The surface this binder covered on the PemK-like protein from Nostocaceae centered on a loop carrying lysine, proline and arginine, then ran over a short strand to one face of a helix. It offered both positive charges and nonpolar patches to the binder, an antibody Fv. All structures and outcomes described here came from a computational model and remain unverified by experiment.

Target sequence: MGSILWIDGNDVVVAVVTSAKPRTQTDVPLNDWAASGLRVASTVRLSRLNCLEQFLLLAKIGQISELDAKHLKEVWDLYIKPQF

Starting binder: VH: QVQLVQSGAEVKKPGASVKVSCKASGYTLAFSLVSWVRQAPGQGIEWMGWILFFLGVANYAQKVQGRVTMTTDRSTSTAYMDLRSLRSDDTAVYYCARYRLPPSENDEDEEDEEVWGQGTTVTVSS VL: DVVMTQSPLSLPVTLGQPASISCRSSQSLLDDDGNNLLNWFQQRPGQSPRRLIYKASNRDSGVPDRFSGSGSGTDFTLKISRVEAEDVGFYYCMQDLHTSETFGGGTKVEIK

Predicted structure:
């Protein structure tokens, strides 16, 4: 399961979504996981990225909340984005 | 040296609320997952929930869902657990524990020490 | 929900003898990286719990080497090679792979 981070032509970059609790500084627990269509408390693992062709996406099960999108951006900007 | 210092003992009546604090000294809690557990007299340890300190996102045990709120205050390095609608079977020692999240899976060995608060006794009596 | 079952519930031991405590999980505790996310905690009388073992077999900082953990998947063991007087107390296994943390029911270790 994955959360779409961005689209590049016919490809998408997704981050892994798991039912595990956060284990690293780049793991983002979803505050509004139930409203987003998930059955259990879930974590986005920003260290686990995949690039896929869009047709390999089998179903959309929901949308992340504005709060959770903000959290993903905060963690990305602080701990993934290069800082030179 | 990291310490977690909890607020003092509380005596409450059924139907009241209690808010327990857990303050870190010697460390920031920014990269910490703070777990709350309780232990009724003569009983084992029961998990109540955790909160990721940096984001303030919490996950609660089903048994206490709806009655518990966990929050954080970054400026004072303090986590809080608020338990409402108290019942006599909420009588317990409440502990906070801190687990520091490493930068990656491979960095867990040096900064992965779990630290516990001293406990807060909450007595709920009619 | 993950159910953690410990045995025995009570473990009387002679000083200097080995002790062994079992923990069984209703679900596998292996994560995606091959780690078993099973912890062992000690609680001495009147004290807060203390983690002894993380990831099934790693001793936490300052834990004596007479404590060892083993096991994988659903079955785990804590061993004390030579019980000392300071080892009296309760021992708990705990899983933290899943979003909820689940403790076993505890094992009381006492000197007979």
């Amino acid at each position: 399961m994955g959360s779409i981070l961005w689209i590049d032509g016919n490809d998408v970059v997704v981050a892994v979504v798991t039912s595990a609790k956060p284990r690293t500084q780049t793991d983002v627990p979803l505050n509004d996981w139930a409203a987003s269509g998930l059955r259990v408390a879930s974590t986005v693992r920003l260290s686990r990225l995949n690039c896929l062709e869009q047709f390999l996406l089998l179903a959309k099960i929901g949308q992340i909340s504005e709060l959770d999108a903000k959290h993903l951006k905060e963690v990305w900007d602080l701990y993934i984005k290069p800082q030179f | 040296q990291v310490q977690l210092v909890q607020s003092g003992a509380e005596v409450k009546k059924p139907g009241a609320s209690v808010k327990v604090s857990c303050k870190a000294s010697g460390y920031t809690l920014a990269f910490s997952l703070v777990s709350w557990v309780r232990q009724a007299p003569g009983q084992g340890i029961e998990w109540m929930g955790w909160i990721l300190f940096f984001l303030g996102v919490a996950n609660y045990a089903q048994k206490v869902q709806g009655r518990v709120t966990m929050t954080t205050d970054r400026s004072t390095s303090t986590a809080y657990m608020d338990l409402r609608s108290l019942r006599s079977d909420d009588t317990a020692v409440y502990y906070c524990a801190r687990y520091r999240l490493p930068p990656s899976e491979n960095d867990e060995d040096e900064e992965d020490e779990e630290v516990w608060g001293q406990g807060t006794t909450v007595t709920v009596s009619s | 929900d993950v159910v953690m079952t410990q045995s025995p519930l009570s473990l009387p031991v002679t000083l200097g003898q080995p002790a062994s405590i079992s923990c069984r999980s209703s679900q596998s505790l292996l994560d995606d990286d091959g780690n078993n996310l099973l912890n062992w905690f000690q609680q001495r009388p009147g004290q807060s719990p203390r983690r002894l073992i993380y990831k099934a077999s790693n001793r936490d900082s300052g834990v004596p080497d007479r404590f060892s953990g083993s096991g994988s998947g659903t079955d785990f063991t804590l061993k004390i090679s030579r019980v000392e007087a300071e080892d009296v107390g309760f021992y708990y296994c705990m899983q933290d792979l899943h979003t909820s943390e689940t403790f076993g029911g505890g094992t009381k270790v006492e000197i007979k």

Numbering is sequential along each chain rather than by an antibody scheme. Binder residues are marked heavy or light, and unmarked residues belong to the target.

At the outset, light D96 and light E101 formed salt bridges with K21, and light D31 with R23. Heavy W50 and heavy L101 lay against the same loop, while heavy F54 and heavy L55 reached the helix. This was the first working design.

Consider heavy P103N/light H98D. Predicted affinity was neither raised nor lowered, so the working design stayed as it was. The heavy proline had rested on Q25, whereas asparagine only grazed T24 and Q25. The light aspartate, like the histidine before it, merely brushed the loop and formed no salt bridge with nearby K21.

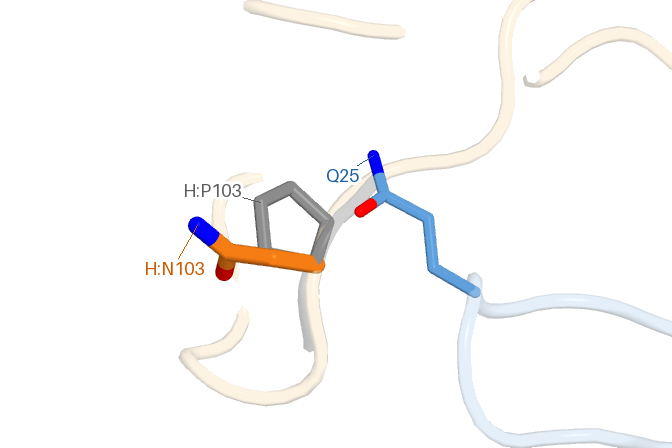
Heavy P103N beside Q25, with the old side chain in gray, the new one in orange and target residues in blue. Only one of the repeated predictions is pictured each time, with dashes for its possible hydrogen bonds; the text counts only contacts that most of the models share.

The heavy L33E/heavy F54W design was predicted to be less able to bind. Glutamate traded leucine's contact with P22 for a salt bridge to K21, but light D96 lost its own bridge to that lysine. Tryptophan met Q25 instead of L78 on the helix. Competition among acids for K21 or the lost helix contact could explain the decline.

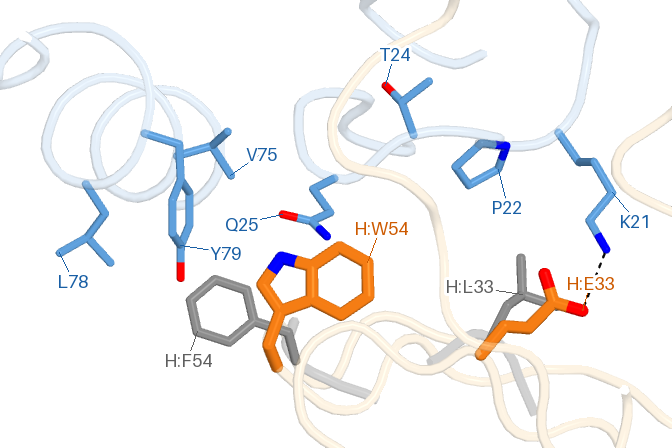
Heavy L33E and heavy F54W, with target residues including K21, P22, Q25 and L78.

For heavy L52F/light L97Y, computed affinity stayed level. Phenylalanine sat on P29 just as leucine had. On the light chain, tyrosine turned a glancing approach into packing against A20 and a hydrogen bond between its backbone and that of K21. The added contacts brought no evident advantage, and neither replacement was kept.

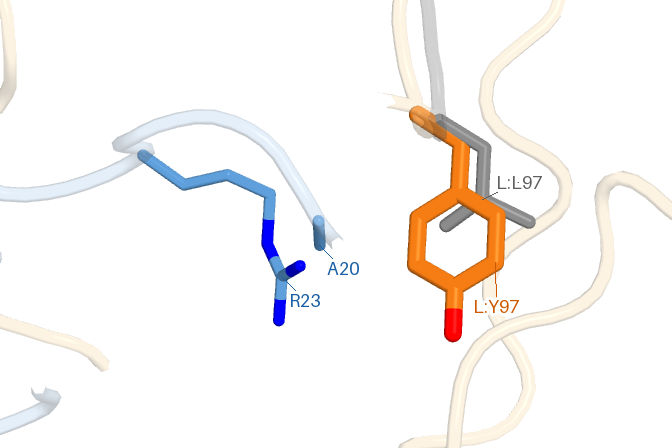
Light L97Y near A20 and R23.

Introducing light D31E/light N35Y left predicted binding intact. Glutamate, one carbon longer than aspartate, preserved the salt bridge to R23, suggesting some freedom in the length of this acid. Light position 35 made no consistent contact with the target as either residue.

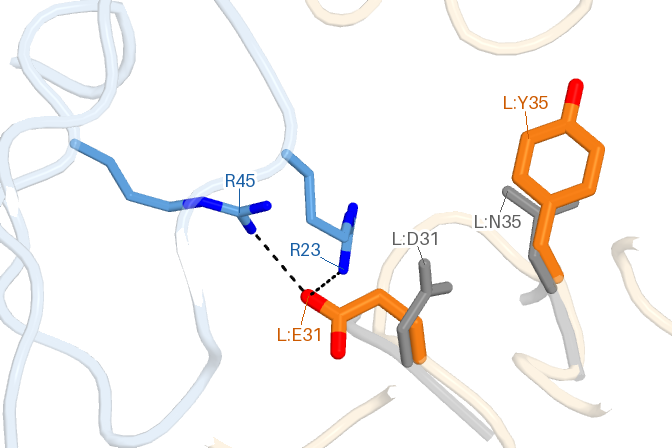
Light D31E and light N35Y, shown with R23 and R45.

With heavy V57I/light T99Y, modelled affinity was about the same as the working design's. Isoleucine kept P29 and exchanged N31 for H71. Tyrosine spread well beyond threonine's footprint on A20 and A41, covering S19 through P22, reaching P29, and hydrogen bonding to T43 and the backbone of S42. However, heavy L33 and heavy L101 came off P22, and light D96 stopped packing against K21, perhaps offsetting the gains.

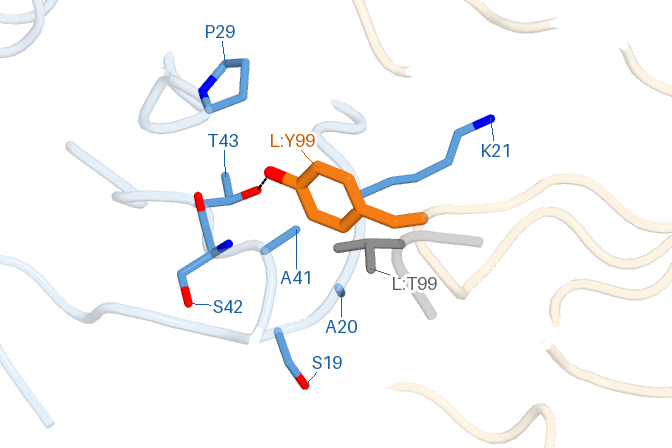
Light T99Y among S19, A20, K21, P29, A41, S42 and T43.

The heavy L101F/light L37K design was expected to bind less well. Phenylalanine retained leucine's contacts from P22 to Q25 and added packing on the latter. Lysine, like the leucine it replaced, hardly touched R23, but it brought positive charge near an already positive loop. That may have hurt, as may the separation of light D96 from K21 and heavy L33 from P22.

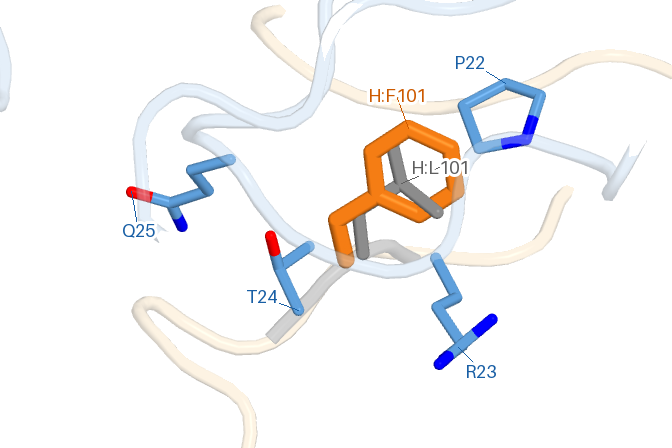
Heavy L101F alongside P22, R23, T24 and Q25.

For heavy E105P/light D96E, predicted affinity held steady. Proline gave up salt bridges to R23 and R45 and rested on T24 and S47. It also removed a negative charge close to D27, so relief from repulsion may have balanced the lost attraction. The longer acid at light position 96 still paired with K21.

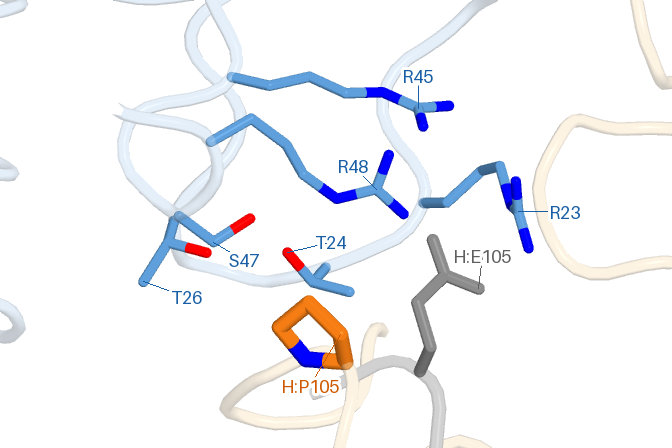
Heavy E105P, with target residues including R23, T24, R45 and S47.

Introducing heavy F31N/light T99S raised predicted binding, and this became the working design. Asparagine stayed against Q25 but gave up phenylalanine's packing on Y79. Serine exchanged threonine's contacts with A20 and A41 for a hydrogen bond between its backbone and that of S19. Elsewhere, heavy L55 gained V75 and heavy P102 gained T24. Smaller side chains may have let the loops settle more favorably, though neither replacement could be credited alone.

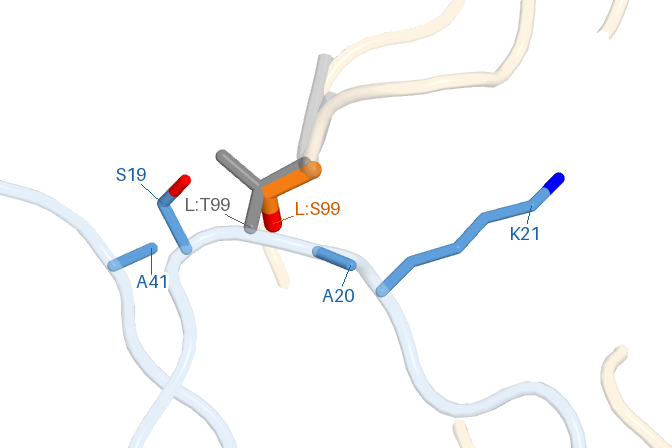
Light T99S beside S19, A20, K21 and A41.

Consider heavy L55N/light D96Q. Relative to the new working design, computed affinity was lowered. Leucine had spanned H71 and V75 on the helix, while polar asparagine touched only H71. Glutamine still lay against K21 but had no charge for a salt bridge. Either the nonpolar contact or the charge pair could have been the costly loss.

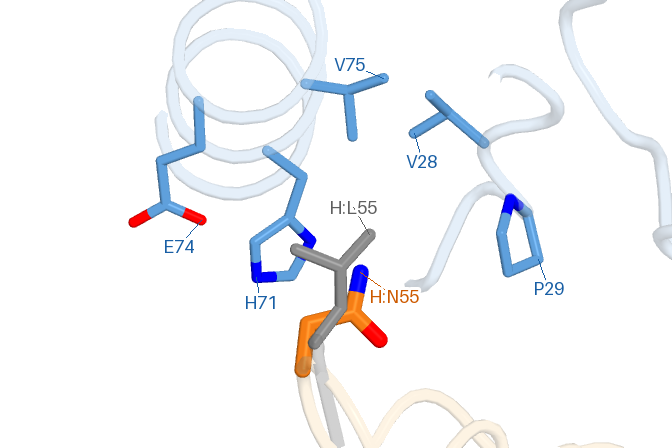
Heavy L55N near V28, P29, H71, E74 and V75.

The heavy L33F/heavy L55P design was predicted to hold the target less well. Phenylalanine met K21 and P22, as leucine did in the working design. Proline kept H71 but lost V75, and heavy P102 came off T24. Although heavy F54 picked up E74 and V75, the result again hinted that leucine suited heavy position 55.

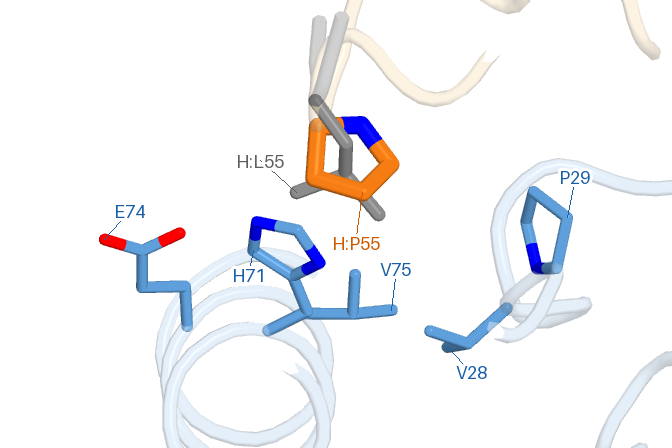
Heavy L55P, shown with V28, P29, H71, E74 and V75.

For heavy E105P/light H98E, modelled affinity stayed level. In the working design, heavy E105 bridged to R45 and R48 and hydrogen bonded to S47, still close to D27. Proline again simply rested on T24 and S47, while the new light glutamate turned a faint contact with S19 into a hydrogen bond. The salt bridges of heavy E105 thus appeared dispensable in both backgrounds.

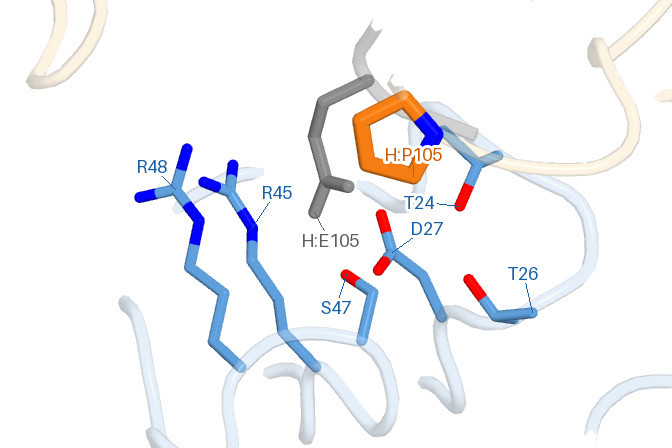
Heavy E105P among T24, T26, D27, R45, S47 and R48.

Introducing heavy N31M/heavy Y99P sharply lowered predicted binding. Methionine kept Q25 and added Y79, while heavy L55 lost V75. Neither tyrosine nor proline at heavy position 99 had a lasting target contact, so the contacts hardly explained so large a fall. Proline restricts the backbone and may have disturbed the CDR-H3 loop.

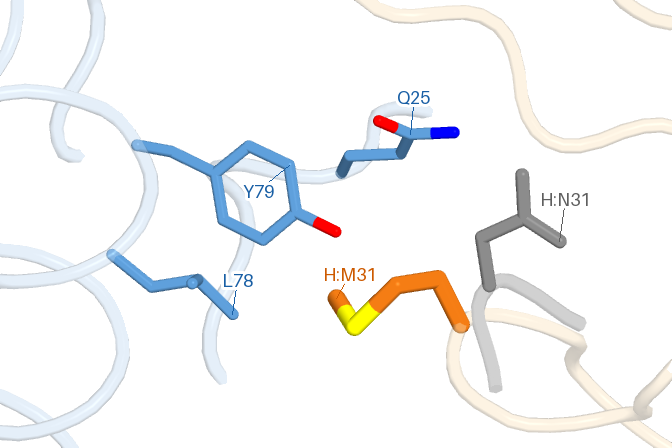
Heavy N31M near Q25, L78 and Y79.

With light D31E/light H98E, computed affinity was neither raised nor lowered. Light E31 maintained the bridge to R23, and light E98 again hydrogen bonded to S19. Light D33 lost its bridge to R48 and heavy E105 left T24, with no apparent net cost. The working design was unchanged.

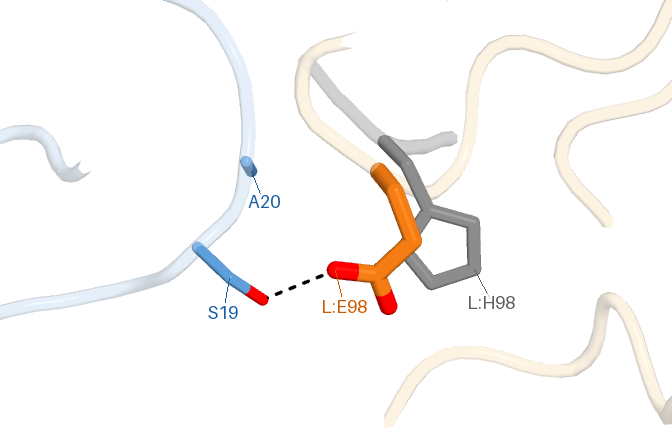
Light H98E beside S19 and A20.

The heavy N31F/light S99N design was expected to be a weaker binder. Restoring phenylalanine brought back packing on Y79, and heavy L55 lost V75, as in the methionine design. Light N99 kept the backbone bond to S19 and added contact with V40 and A41, while light L97 gained backbone hydrogen bonds. The extra bulk at either position may have worsened the overall fit.

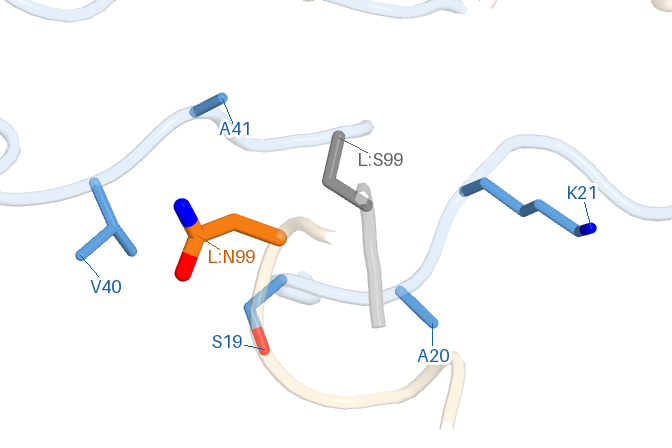
Light S99N among S19, A20, K21, V40 and A41.

For heavy V57F/light E101T, predicted affinity fell steeply. Phenylalanine added L30 to valine's contacts with P29 and N31, but heavy W50 came off P29 and heavy L33 off P22. Threonine offered K21 a hydrogen bond in place of a salt bridge. Both crowding at the strand and weaker charge pairing were plausible causes.

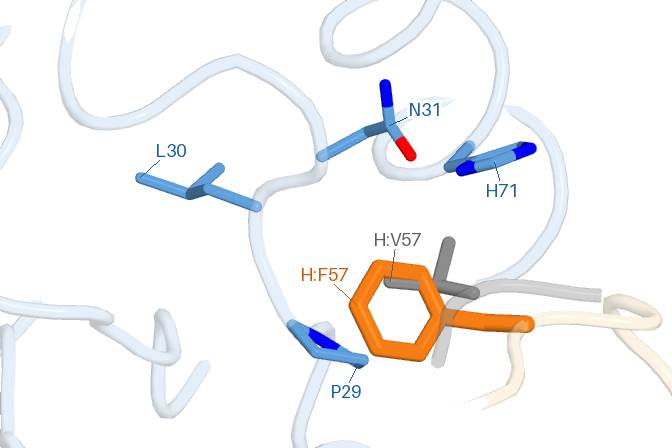
Heavy V57F near P29, L30, N31 and H71.

Introducing heavy F54L/light L37Y raised modelled binding, and both replacements joined the working design. Leucine preserved phenylalanine's contact with L78. Where light L37 had scarcely reached R23, tyrosine lay against it and formed a hydrogen bond, a good use of a ring tipped with a hydroxyl. Light S99 also gained a hydrogen bond to the S19 backbone, while light D33 lost R48. The tyrosine offered the more obvious explanation, but it was never tested alone.

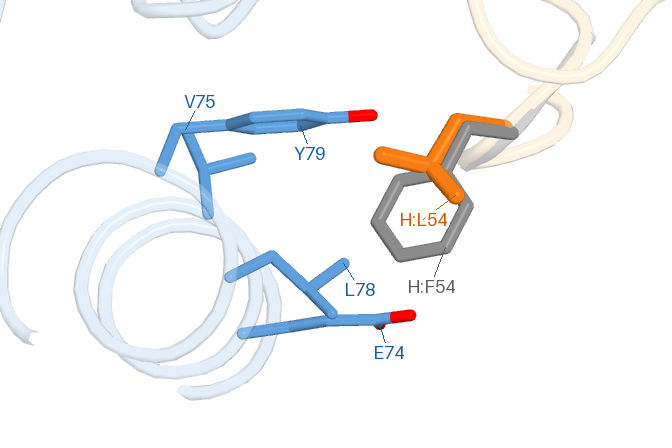
Heavy F54L beside E74, V75, L78 and Y79.

Consider heavy L55K/heavy P102G. Predicted affinity dropped far below that of the updated working design. Leucine had covered H71 and V75, and proline had rested on T24 with its backbone bonded to Q25. The new complex could not be placed reliably, so its contacts were unknown. A charge on a nonpolar patch and a floppier CDR-H3 were only possible explanations.

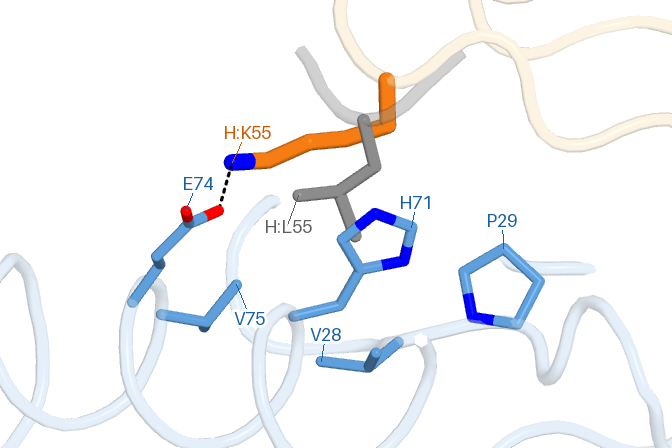
Heavy L55K, shown with V28, P29, H71, E74 and V75.

The heavy V57Y/light S99R design was predicted to be far less able to bind. Tyrosine kept P29 but lost N31. Arginine touched A41 and hydrogen bonded to T43, giving up serine's bonds to the backbone of S19 and A41. Heavy W50 left P29, and heavy L33 and heavy L101 left P22. The resemblance to the heavy V57F design suggested that a ring here disrupted neighboring packing, though arginine could have shared the blame.

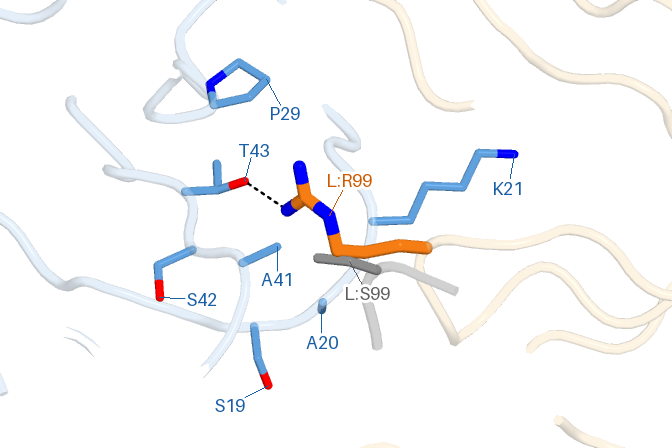
Light S99R, with target residues including S19, A41, S42 and T43.

The best design overall carried heavy F31N/heavy F54L/light L37Y/light T99S. It was predicted to bind far better than the starting Fv, with a confidently modelled interface in which heavy N31 also hydrogen bonded to Y79.

Final binder: VH: QVQLVQSGAEVKKPGASVKVSCKASGYTLANSLVSWVRQAPGQGIEWMGWILFLLGVANYAQKVQGRVTMTTDRSTSTAYMDLRSLRSDDTAVYYCARYRLPPSENDEDEEDEEVWGQGTTVTVSS VL: DVVMTQSPLSLPVTLGQPASISCRSSQSLLDDDGNNYLNWFQQRPGQSPRRLIYKASNRDSGVPDRFSGSGSGTDFTLKISRVEAEDVGFYYCMQDLHSSETFGGGTKVEIK

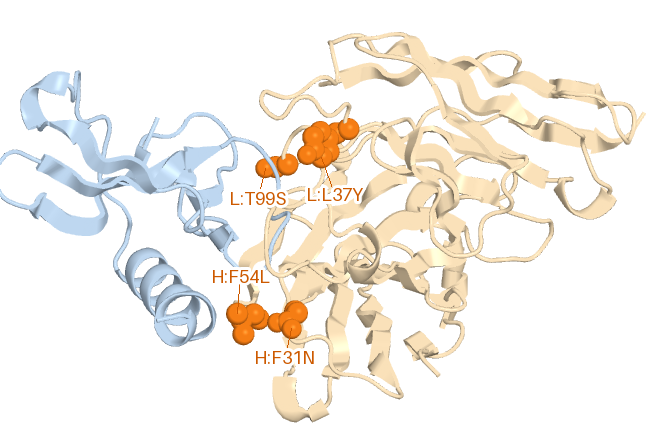
The whole final complex, with the target in pale blue, the binder in pale orange and side chains that differ from the start as orange spheres.

Taken together, the predictions favored a binder that surrounded the target's basic loop with acids: light D96 and light E101 for K21, and light D31 and light D33 for R23, with tyrosine at light position 37 against that arginine. Either acid length appeared acceptable at light positions 31 and 96. Heavy L33, heavy W50 and heavy L101 supplied nonpolar packing around P22, and heavy P102 bonded to the Q25 backbone. Along the strand and helix, the favored side chains were aliphatic: valine or isoleucine at heavy position 57 on P29, and leucines at heavy positions 54 and 55 on L78, H71 and V75. Small polar residues, asparagine at heavy position 31 and serine at light position 99, completed the best combination, while heavy position 105 and light position 98 were forgiving.

Because replacements came in pairs, the warnings about individual positions remained inferences. The predictions argued against neutralizing the partners of K21, adding lysine near R23, putting a polar residue or proline at heavy position 55, placing a ring at heavy position 57, and introducing proline at heavy position 99 or glycine at heavy position 102. Above all, they favored preserving the charge pairs at K21 and the packing on P22 and P29 over adding bulk to reach more of the target.